# Notebook: Fitting a Nanobody to a Vibrio Phage Integrase Domain

The target is a phage integrase SAM-like domain-containing protein from Vibrio; the sequence shown may be only one domain of it. The binder is a nanobody, numbered sequentially along the chain.

Target sequence: MKIRPQETIREAIDKNVDFRKHTVAPSTLRADKSKAQKLKAYLPNRPVGEFTHSDIHDIVNKLHRRYKNKTINEYLSILRAVFKRAKRDGVIEIDPMEGIDNLSVVNLEPMPFEKSEIKKCTIHL

Starting binder sequence: QVQLQESGGGLVQAGGSLRLSCTASGRTFGITSMGWFRQAPGKEREFVATVILSQGITDYADSVKGRFTISRDNAKNTVYLQMNSLKPEDTAVYYCAANVDTDDDSDEVLEYWGQGTQVTVSS

In silico complex, binder last:
């Protein structure tokens, strides 16, 4: 019996996205892949079982420097699917996503049309 | 839009403390996080601390962990940076920043910045 390398978080994300090729249009799949690629940039590429609740908080903090709460919630949904599958498959015993709520999303007025007055982040993107 | 007003900067001896304040005004409903960055002369602006306003989750640069504390008062749209055990290396202009969600197609927040407040730590 061979001991297989444990699946990394990035491999698990890619596997979950790939399963969708049978149920969604090609344009939706391309959008899903693009979203997954952006999320992976914020993840240390470790085995799924090595992630703790604290690691998830660190990821959310980093995402929050750049992305809207609605977008972060989409990334959390991807992570929830990964860790739920890992728990169902017996790879992990405790889901590090337990107790992590979605961020609040409120209806906002559209930004005023004076875009030249909006200051952009120029450091530490 | 959003305006940010810092206060609390000044001159302090090494080992001393200061508390910075930053109050947001304007269309504050969209603000999702607030934080502090600093820029010393001849250096790039660097991250200091942030807080996610809805959940109170905080983050700190390694250089300030254990010495600086960020806190919020959501009713006043204000964040504070308590700076203890100050060192000459902490001398910089401190900028308040706010991330704002927009109702558009972009995934990314817009950042708003204060004008900065000088902190000088003498040896």
């Amino acid at each position: 019996m061979k001991i297989r390398p444990q699946e990394t978080i990035r491999e698990a994300i890619d596997k979950n996205v790939d399963f969708r090729k049978h149920t969604v249009a090609p344009s939706t799949l391309r959008a899903d892949k693009s979203k997954a690629q952006k999320l992976k940039a914020y993840l240390p590429n470790r085995p799924v079982g090595e992630f703790t609740h604290s690691d998830i908080h660190d990821i959310v903090n980093k995402l929050h420097r750049r992305y809207k709460n609605k977008t972060i919630n989409e990334y959390l949904s991807i992570l929830r699917a990964v860790f739920k599958r890992a728990k169902r498959d017996g790879v992990i015993e405790i889901d590090p996503m337990e107790g992590i709520d979605n961020l609040s999303v409120v209806n906002l007025e559209p930004m005023p049309f004076e875009k030249s007055e909006i200051k952009k982040c120029t450091i530490h993107l | 839009q959003v305006q940010l007003q810092e206060s609390g900067g000044g001159l302090v001896q090494a080992g001393g403390s200061l508390r910075l304040s930053c109050t947001a005004s304007g269309r504050t409903f969209g603000i999702t996080s607030m934080g502090w960055f600093r820029q010393a002369p001849g250096k790039e602006r660097e991250f200091v601390a942030t807080v996610i306003l809805s959940q109170g989750i905080t983050d700190y640069a390694d250089s300030v962990k254990g010495r600086f504390t960020i806190s919020r008062d959501n009713a006043k749209n204000t964040v504070y940076l308590q700076m203890n055990s100050l060192k000459p290396e902490d001398t910089a202009v401190y900028y308040c920043a706010a991330n704002v969600d927009t109702d558009d197609d972009s995934d990314e927040v817009l950042e708003y910045w204060g004008q900065g407040t000088q902190v000088t730590v003498s040896s």

Every structure, contact and outcome here is computed, and none has been tested at the bench. Each round applies its mutations to the running best, and they carry forward together only if the variant is predicted to be better.

## The site

The modelled site is rich in positive charge, with target residues K38, R65, R66 and K68. Beside these lie H57, H64 and the greasy L103 and L108. The binder answers with an acidic CDR3: D104 pairs with K68, D107 with K38 and E108 with R66. From CDR2, D59 pairs with R65, while I52 rests on H64 and I57 on H57. In CDR1, S33 hydrogen-bonds to H64.

## Round 1: I57M + L110I

In CDR2, binder I57 lies against target H57. L110, late in CDR3, has no steady target contact.

The I57M + L110I change seems to help, by prediction, and becomes the running best. M57 keeps H57 and adds V60, while I110 still touches nothing steadily. The longer, flexible methionine probably finds more greasy surface, though the round doesn't separate the two mutations.

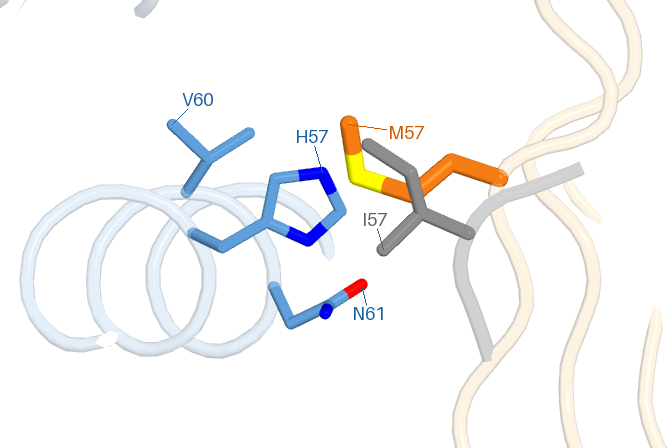
Close-up of I57M, old side chain gray and new one orange, with target residues H57, V60 and N61 in blue. The close-ups each come from a single predicted structure, whose polar contacts are dashed; the text counts only contacts that most of the models share.

## Round 2: F29W + S106K

F29 in CDR1 sits against target L108 and E109. S106 in CDR3 reaches K68 through its backbone.

F29W + S106K was evaluated for its effect on binding to the target, and the predicted call is neutral. The running best stands. W29 keeps L108 but loses E109, and K106 keeps the backbone hydrogen bond as the binder shifts slightly in place. That bond doesn't depend on the side chain, which may be why lysine is tolerated near K68.

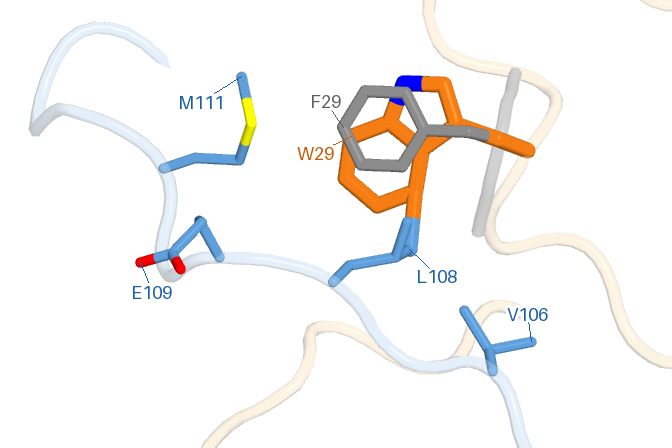
Close-up of F29W, with target residues V106, L108, E109 and M111.

## Round 3: S33Q + N99S + S106D + V109A

S33 hydrogen-bonds to target H64 and rests on it. The side chain of N99 bonds to H64's backbone, and the backbone of S106 to K68. V109 pairs backbone to backbone with R66 and lies against R66 and K68.

Given S33Q + N99S + S106D + V109A, the variant is expected to fall far short of the running best in binding the target, so nothing carries forward. Q33 touches H64 without the hydrogen bond, S99 has only a faint contact there, and A109 keeps just its backbone pairing. D101 also loses its salt bridge with K68. The likely cost is weaker polar contact at H64 and less greasy cover from alanine, in shares the round can't assign.

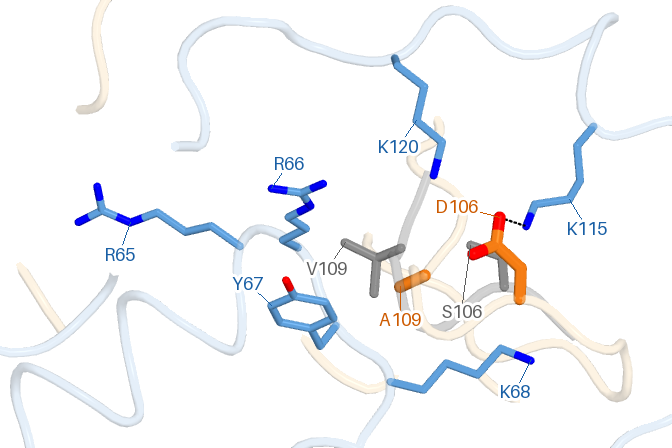
Close-up of V109A and S106D, with target residues R65, R66, Y67, K68, K115 and K120.

## Round 4: S33N + Q55R + A97G + S106D

S33 again starts with its H64 contacts. Q55 in CDR2 bonds through its side chain to the backbone of target N102 and touches L103. A97 has no steady contact, and S106 holds K68 through its backbone.

Variant S33N + Q55R + A97G + S106D behaved as a compromised binder in the predictions, and the running best stays. N33 now bonds to H64's backbone, and R55 to D101's backbone while still touching L103. The contacts at the mutated positions are mostly swapped rather than lost, so they don't clearly explain the result. Elsewhere, binder D59 loses its contact with N61 and binder D101 its contact with L108.

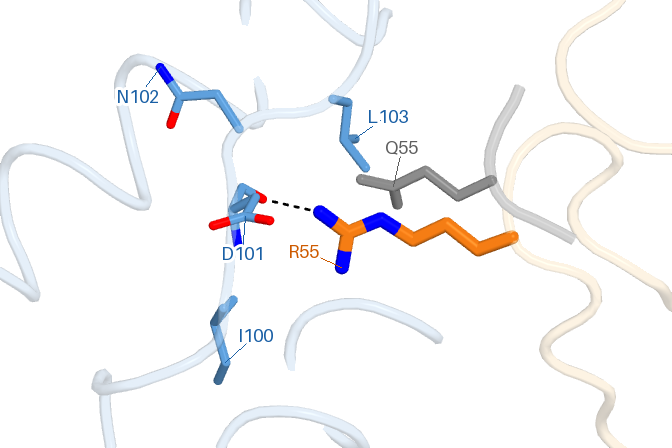
Close-up of Q55R, with target residues I100, D101, N102 and L103.

## Round 5: D107L + V109Q

D107 forms a salt bridge with target K38, touches Y67 and T71, and pairs with K68 through its backbone. V109 pairs with R66 and lies against R66 and K68.

The D107L + V109Q change seems to hurt, and by a large predicted margin; it is not kept. The model doesn't settle on a placement, so there are no new contacts to read. Leucine can't replace an acid's charge beside K38, which is a plausible part of the loss.

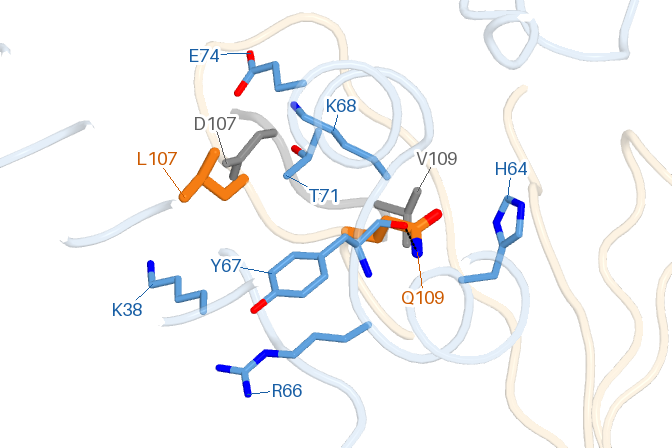
Close-up of D107L and V109Q, with target residues K38, H64, R66, Y67, K68, T71 and E74.

## Round 6: F29Y + S33A

F29 touches target L108 and E109, and S33 hydrogen-bonds to H64.

F29Y + S33A was evaluated for its effect on binding to the target, and the predicted call is unfavorable. The running best stands. Y29 keeps L108 but loses E109, just as W29 did in a neutral round. A33 has only a slight contact with H64 and can't offer the lost hydrogen bond, which makes it the likelier culprit, though the pair isn't separated.

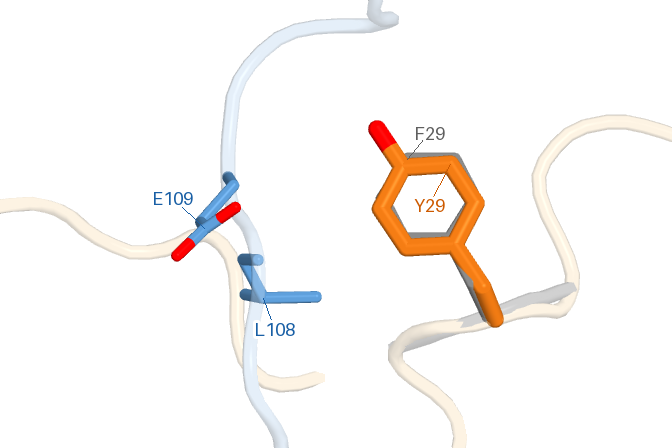
Close-up of F29Y, with target residues L108 and E109.

## Round 7: Q55L + M57I + N99R + E111N

Q55 bonds to the backbone of target N102 and touches L103. M57 covers H57 and V60, N99 bonds to H64's backbone, and E111 makes only faint contact with R65.

Given Q55L + M57I + N99R + E111N, the variant is expected to surpass the running best in binding the target, and all four mutations carry forward. The binder resettles. R99 hydrogen-bonds to H64, Y67, N69 and H124 and lies against H64, H124 and L125. N111 bonds to I123's backbone and touches L125, L55 rests on D101 and L103, and I57 still covers H57 and V60. Arginine's length and several polar groups probably account for its wide reach, but the gain belongs to the set.

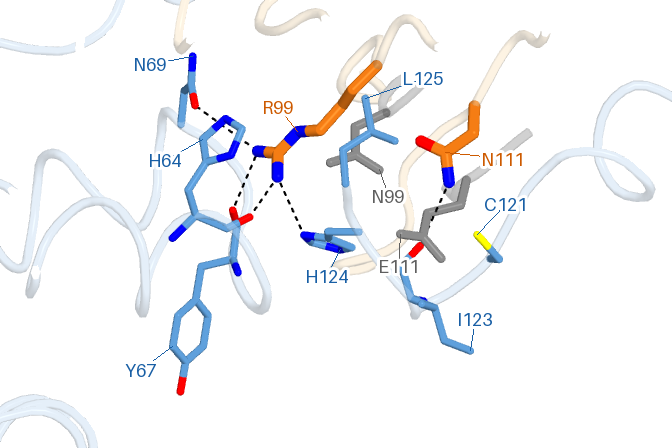
Close-up of N99R and E111N, with target residues H64, Y67, N69, C121, I123, H124 and L125.

## Round 8: F29A + L55M + I57Q + I110E

In the resettled pose, F29 covers target V106 and L108, L55 covers D101 and L103, and I57 covers H57 and V60. I110 only grazes K119 and K120.

Variant F29A + L55M + I57Q + I110E behaved as a badly compromised binder in the predictions, and is dropped. A29 keeps a trace of contact with V106, M55 holds only L103, and E110 has no steady contact. Q57 actually gains hydrogen bonds to H57 and N61, so new polar contacts evidently don't rescue the set. Losing the bulk of F29 is one likely cost.

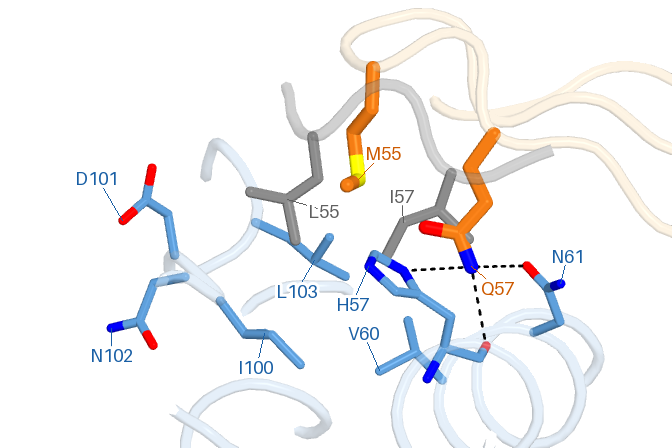
Close-up of I57Q and L55M, with target residues H57, V60, N61, I100, D101, N102 and L103.

## Round 9: I52R + V100H

I52 in CDR2 rests on target H64, and V100 in CDR3 rests on L108.

The I52R + V100H change seems to hurt, with a large predicted loss, and the running best is unchanged. No reliable placement emerges. Both mutations put polar side chains where greasy ones sat, a probable mismatch, but neither can be blamed alone.

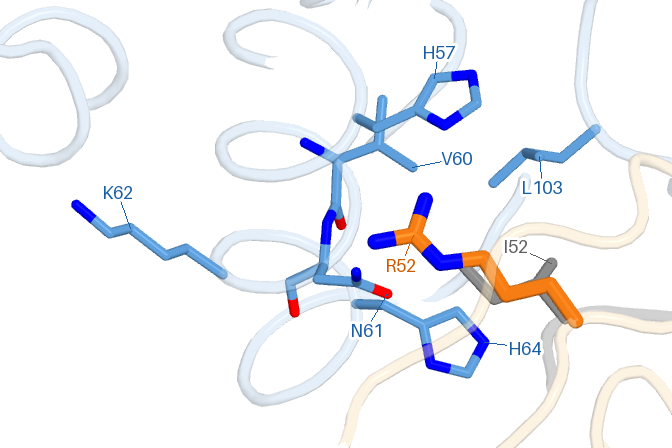
Close-up of I52R laid onto the earlier design's pose, with target residues H57, V60, N61, K62, H64 and L103.

## Round 10: R99Q + V109S

R99 has its broad set of contacts from H64 to L125. V109 now pairs backbone to backbone with target C121 and touches H124.

R99Q + V109S was evaluated for its effect on binding to the target, and the predicted call is unfavorable. The running best stays. Q99 holds only H64, giving up Y67, N69, H124 and L125, while S109 moves its bonding to R66. Glutamine is shorter and uncharged, which probably explains the narrower reach, though V109S may share the cost.

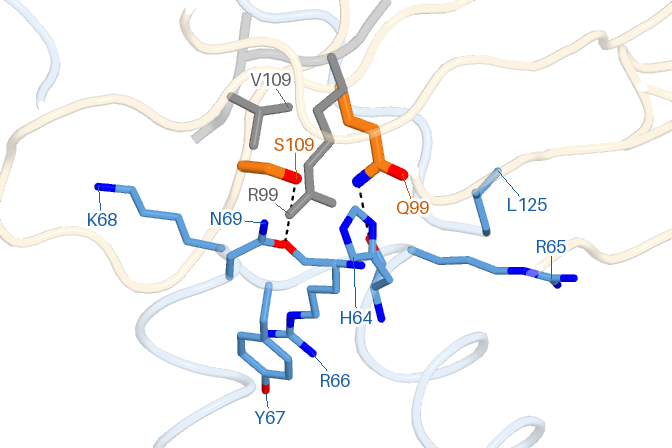
Close-up of R99Q and V109S, with target residues H64, R65, R66, Y67, K68, N69 and L125.

## Round 11: F29A + S33N + L55F + V109P

F29 covers target V106 and L108, L55 covers D101 and L103, and V109 pairs with C121. S33 makes light contact with H64 and L125.

Given F29A + S33N + L55F + V109P, the variant is expected to fall far short of the running best in binding the target, and it is set aside. The model finds no dependable placement. Proline lacks the backbone hydrogen needed for many such pairings, so V109P is a reasonable suspect among four.

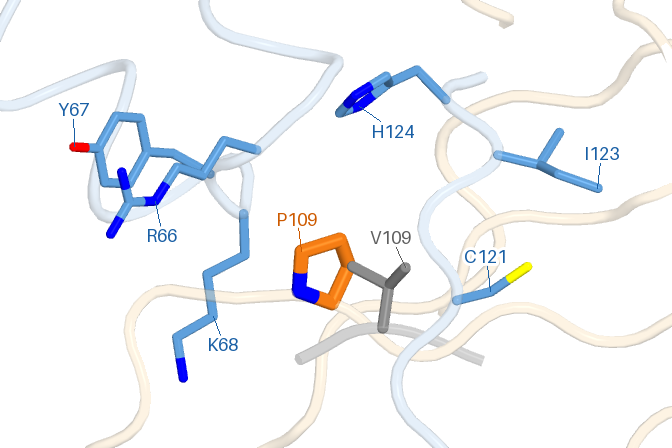
Close-up of V109P, with target residues R66, Y67, K68, C121, I123 and H124.

## Round 12: A98P + D107G

A98 lightly touches target L125. D107, since the binder resettled, bonds to H124 through its backbone.

Variant A98P + D107G behaved as a severely compromised binder in the predictions, so the running best stands. Neither P98 nor G107 has a steady contact, and A97 and R99 both lose L125. Proline stiffens a loop and glycine loosens it, so the CDR3 shape may suffer.

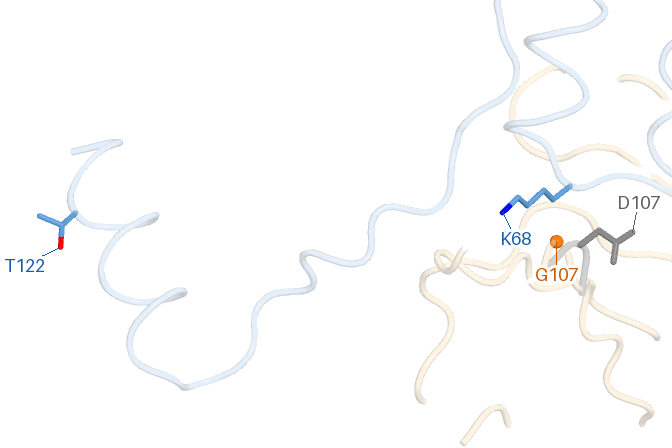
Close-up of D107G, with target residues K68 and T122.

## Round 13: I52S + L55V + D101N + D104E

I52 rests on target H64, and L55 on D101 and L103. Binder D101 touches K68 and bonds to N69's backbone, while D104 forms salt bridges with K68 and K120.

The I52S + L55V + D101N + D104E change seems to hurt, again by a large predicted margin, and isn't carried forward. The predicted placement is too uncertain to read. I52S and L55V trim greasy bulk and D101N removes a negative charge near K68; any of these could contribute.

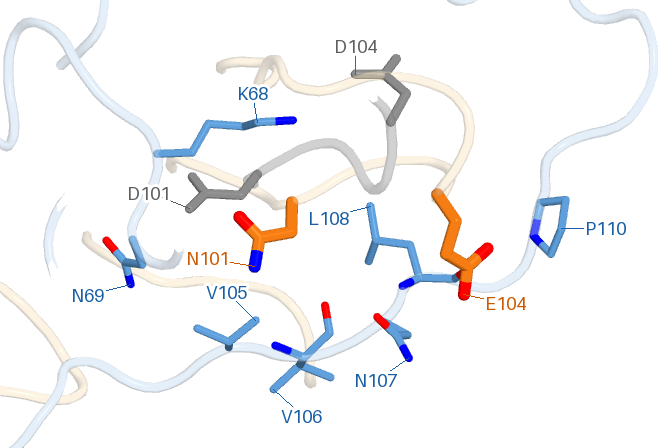
Close-up of D101N and D104E laid onto the earlier design's pose, with target residues K68, N69, V105, V106, N107, L108 and P110.

## Round 14: F29L + D59A + D103E + Y112D

F29 covers target V106 and L108. D59 touches N61 and forms a salt bridge with R65. D103 has slight contact with N107 and L108, and Y112 has none that is steady.

F29L + D59A + D103E + Y112D was evaluated for its effect on binding to the target, and the predicted call is strongly unfavorable. The running best remains. L29 only brushes L108, A59 keeps N61 but not the salt bridge, E103 rests on N107, and D112 stays without contact. The lost charge pair with R65 is a likely cost, alongside the smaller side chain at 29.

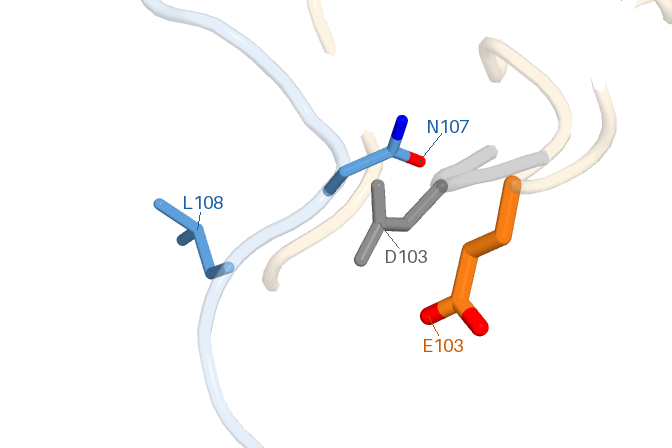
Close-up of D103E, with target residues N107 and L108.

## Round 15: F29S + T32N + I52S + V100W

F29 covers target V106 and L108, T32 rests on N69, I52 on H64, and V100 on L108.

Given F29S + T32N + I52S + V100W, the variant is expected to fall far short of the running best in binding the target, and it is not kept. Once more the model commits to no placement. Serine at 29 and 52 swaps greasy bulk for a small polar group, a probable but unisolated cause.

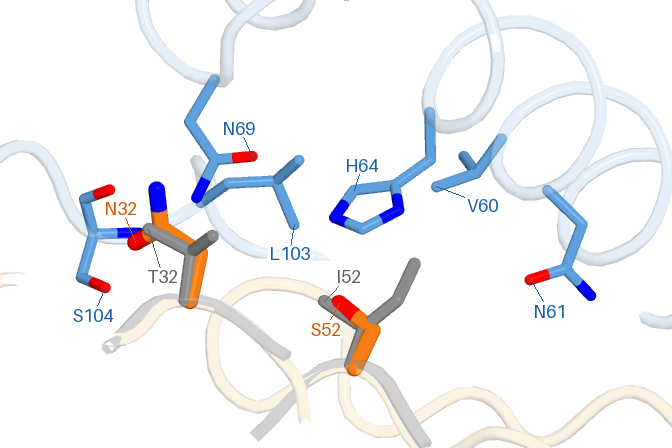
Close-up of I52S and T32N laid onto the earlier design's pose, with target residues V60, N61, H64, N69, L103 and S104.

## Round 16: F29W + I57L + D101S + V109D

F29 covers target V106 and L108, and I57 covers H57 and V60. Binder D101 touches K68 and bonds to N69's backbone, while V109 pairs with C121 and touches H124.

Variant F29W + I57L + D101S + V109D behaved as a much weaker binder in the predictions, leaving the running best in place. W29 keeps only V106, and L57 adds N61 to its old contacts. S101 keeps N69 but leaves K68, while D109 lies against K68 and loses C121 and H124. With contacts both gained and lost, the size of the drop isn't clearly explained.

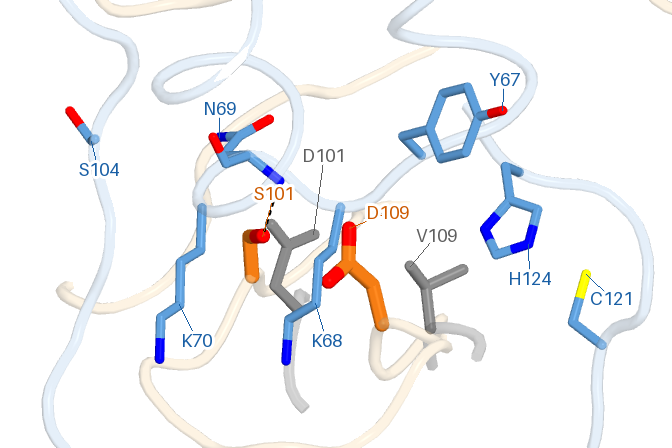
Close-up of D101S and V109D, with target residues Y67, K68, N69, K70, S104, C121 and H124.

## Round 17: T102V + S106T + D107E + E108N

T102 hydrogen-bonds to target K68 through both backbone and side chain, and touches K120. S106 holds K68 through its backbone, D107 bonds to H124 through its backbone, and E108 rests on K120 and C121.

The T102V + S106T + D107E + E108N change seems to help, by prediction, and becomes the running best. V102 and T106 keep their backbone bonds to K68, and N108 keeps C121. E107 now touches Y67 and T71, and its side chain bonds to T71 and to K68's backbone. Glutamate's extra length probably helps it reach them, though the four mutations share the credit.

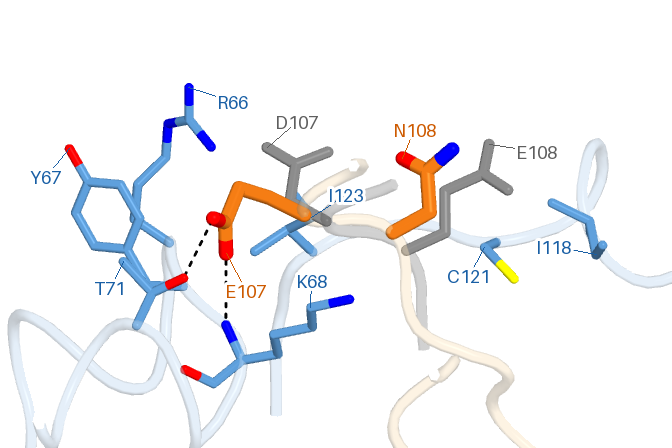
Close-up of D107E and E108N, with target residues R66, Y67, K68, T71, I118, C121 and I123.

## The best design

The last variant is the overall best, predicted to be far better than the starting design.

Final binder sequence: QVQLQESGGGLVQAGGSLRLSCTASGRTFGITSMGWFRQAPGKEREFVATVILSLGITDYADSVKGRFTISRDNAKNTVYLQMNSLKPEDTAVYYCAARVDVDDDTENVINYWGQGTQVTVSS

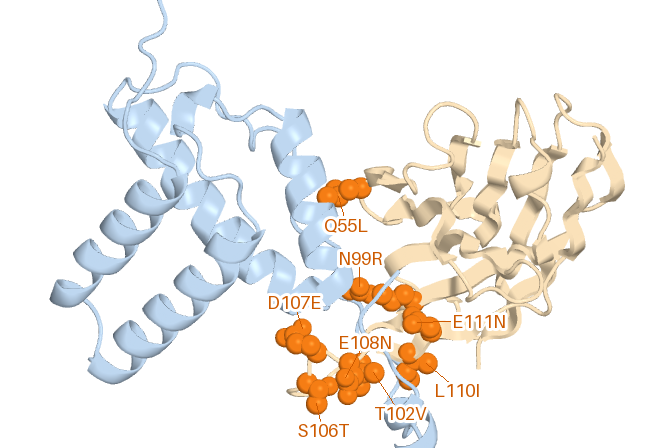
The whole final complex, target pale blue and binder pale orange, with side chains that differ from the start as orange spheres.

## What this target wants from a binder

The predictions favor greasy side chains along one face of the binder: F29 against target V106 and L108, I52 against H64, L55 against L103, I57 against H57 and V60, and V100 against L108. At 29, tryptophan is neutral in one set and part of a large loss in another, while every smaller replacement falls in a badly losing set. At 57, isoleucine and methionine both appear in improved designs; glutamine and leucine appear only in losing ones.

Around H64, they favor a small hydroxyl at S33 and a long, positively charged arginine at 99. Glutamine, asparagine and alanine at 33 all come in losing sets, as does glutamine at 99.

Against the positive patch, they favor acids: D59 for R65, D101 and D104 for K68, and glutamate at 107 for Y67, K68 and T71. Position 106 seems more forgiving, since its backbone makes the contact, although aspartate there appears only in losing sets.

What to avoid, on these predictions, is polar or shrunken side chains at the greasy positions, loss of the acids facing R65 and K68, and replacement of V109, which fails in all five sets that try it. Most of these mutations were tested in company, so each lesson is a strong hint rather than an isolated effect.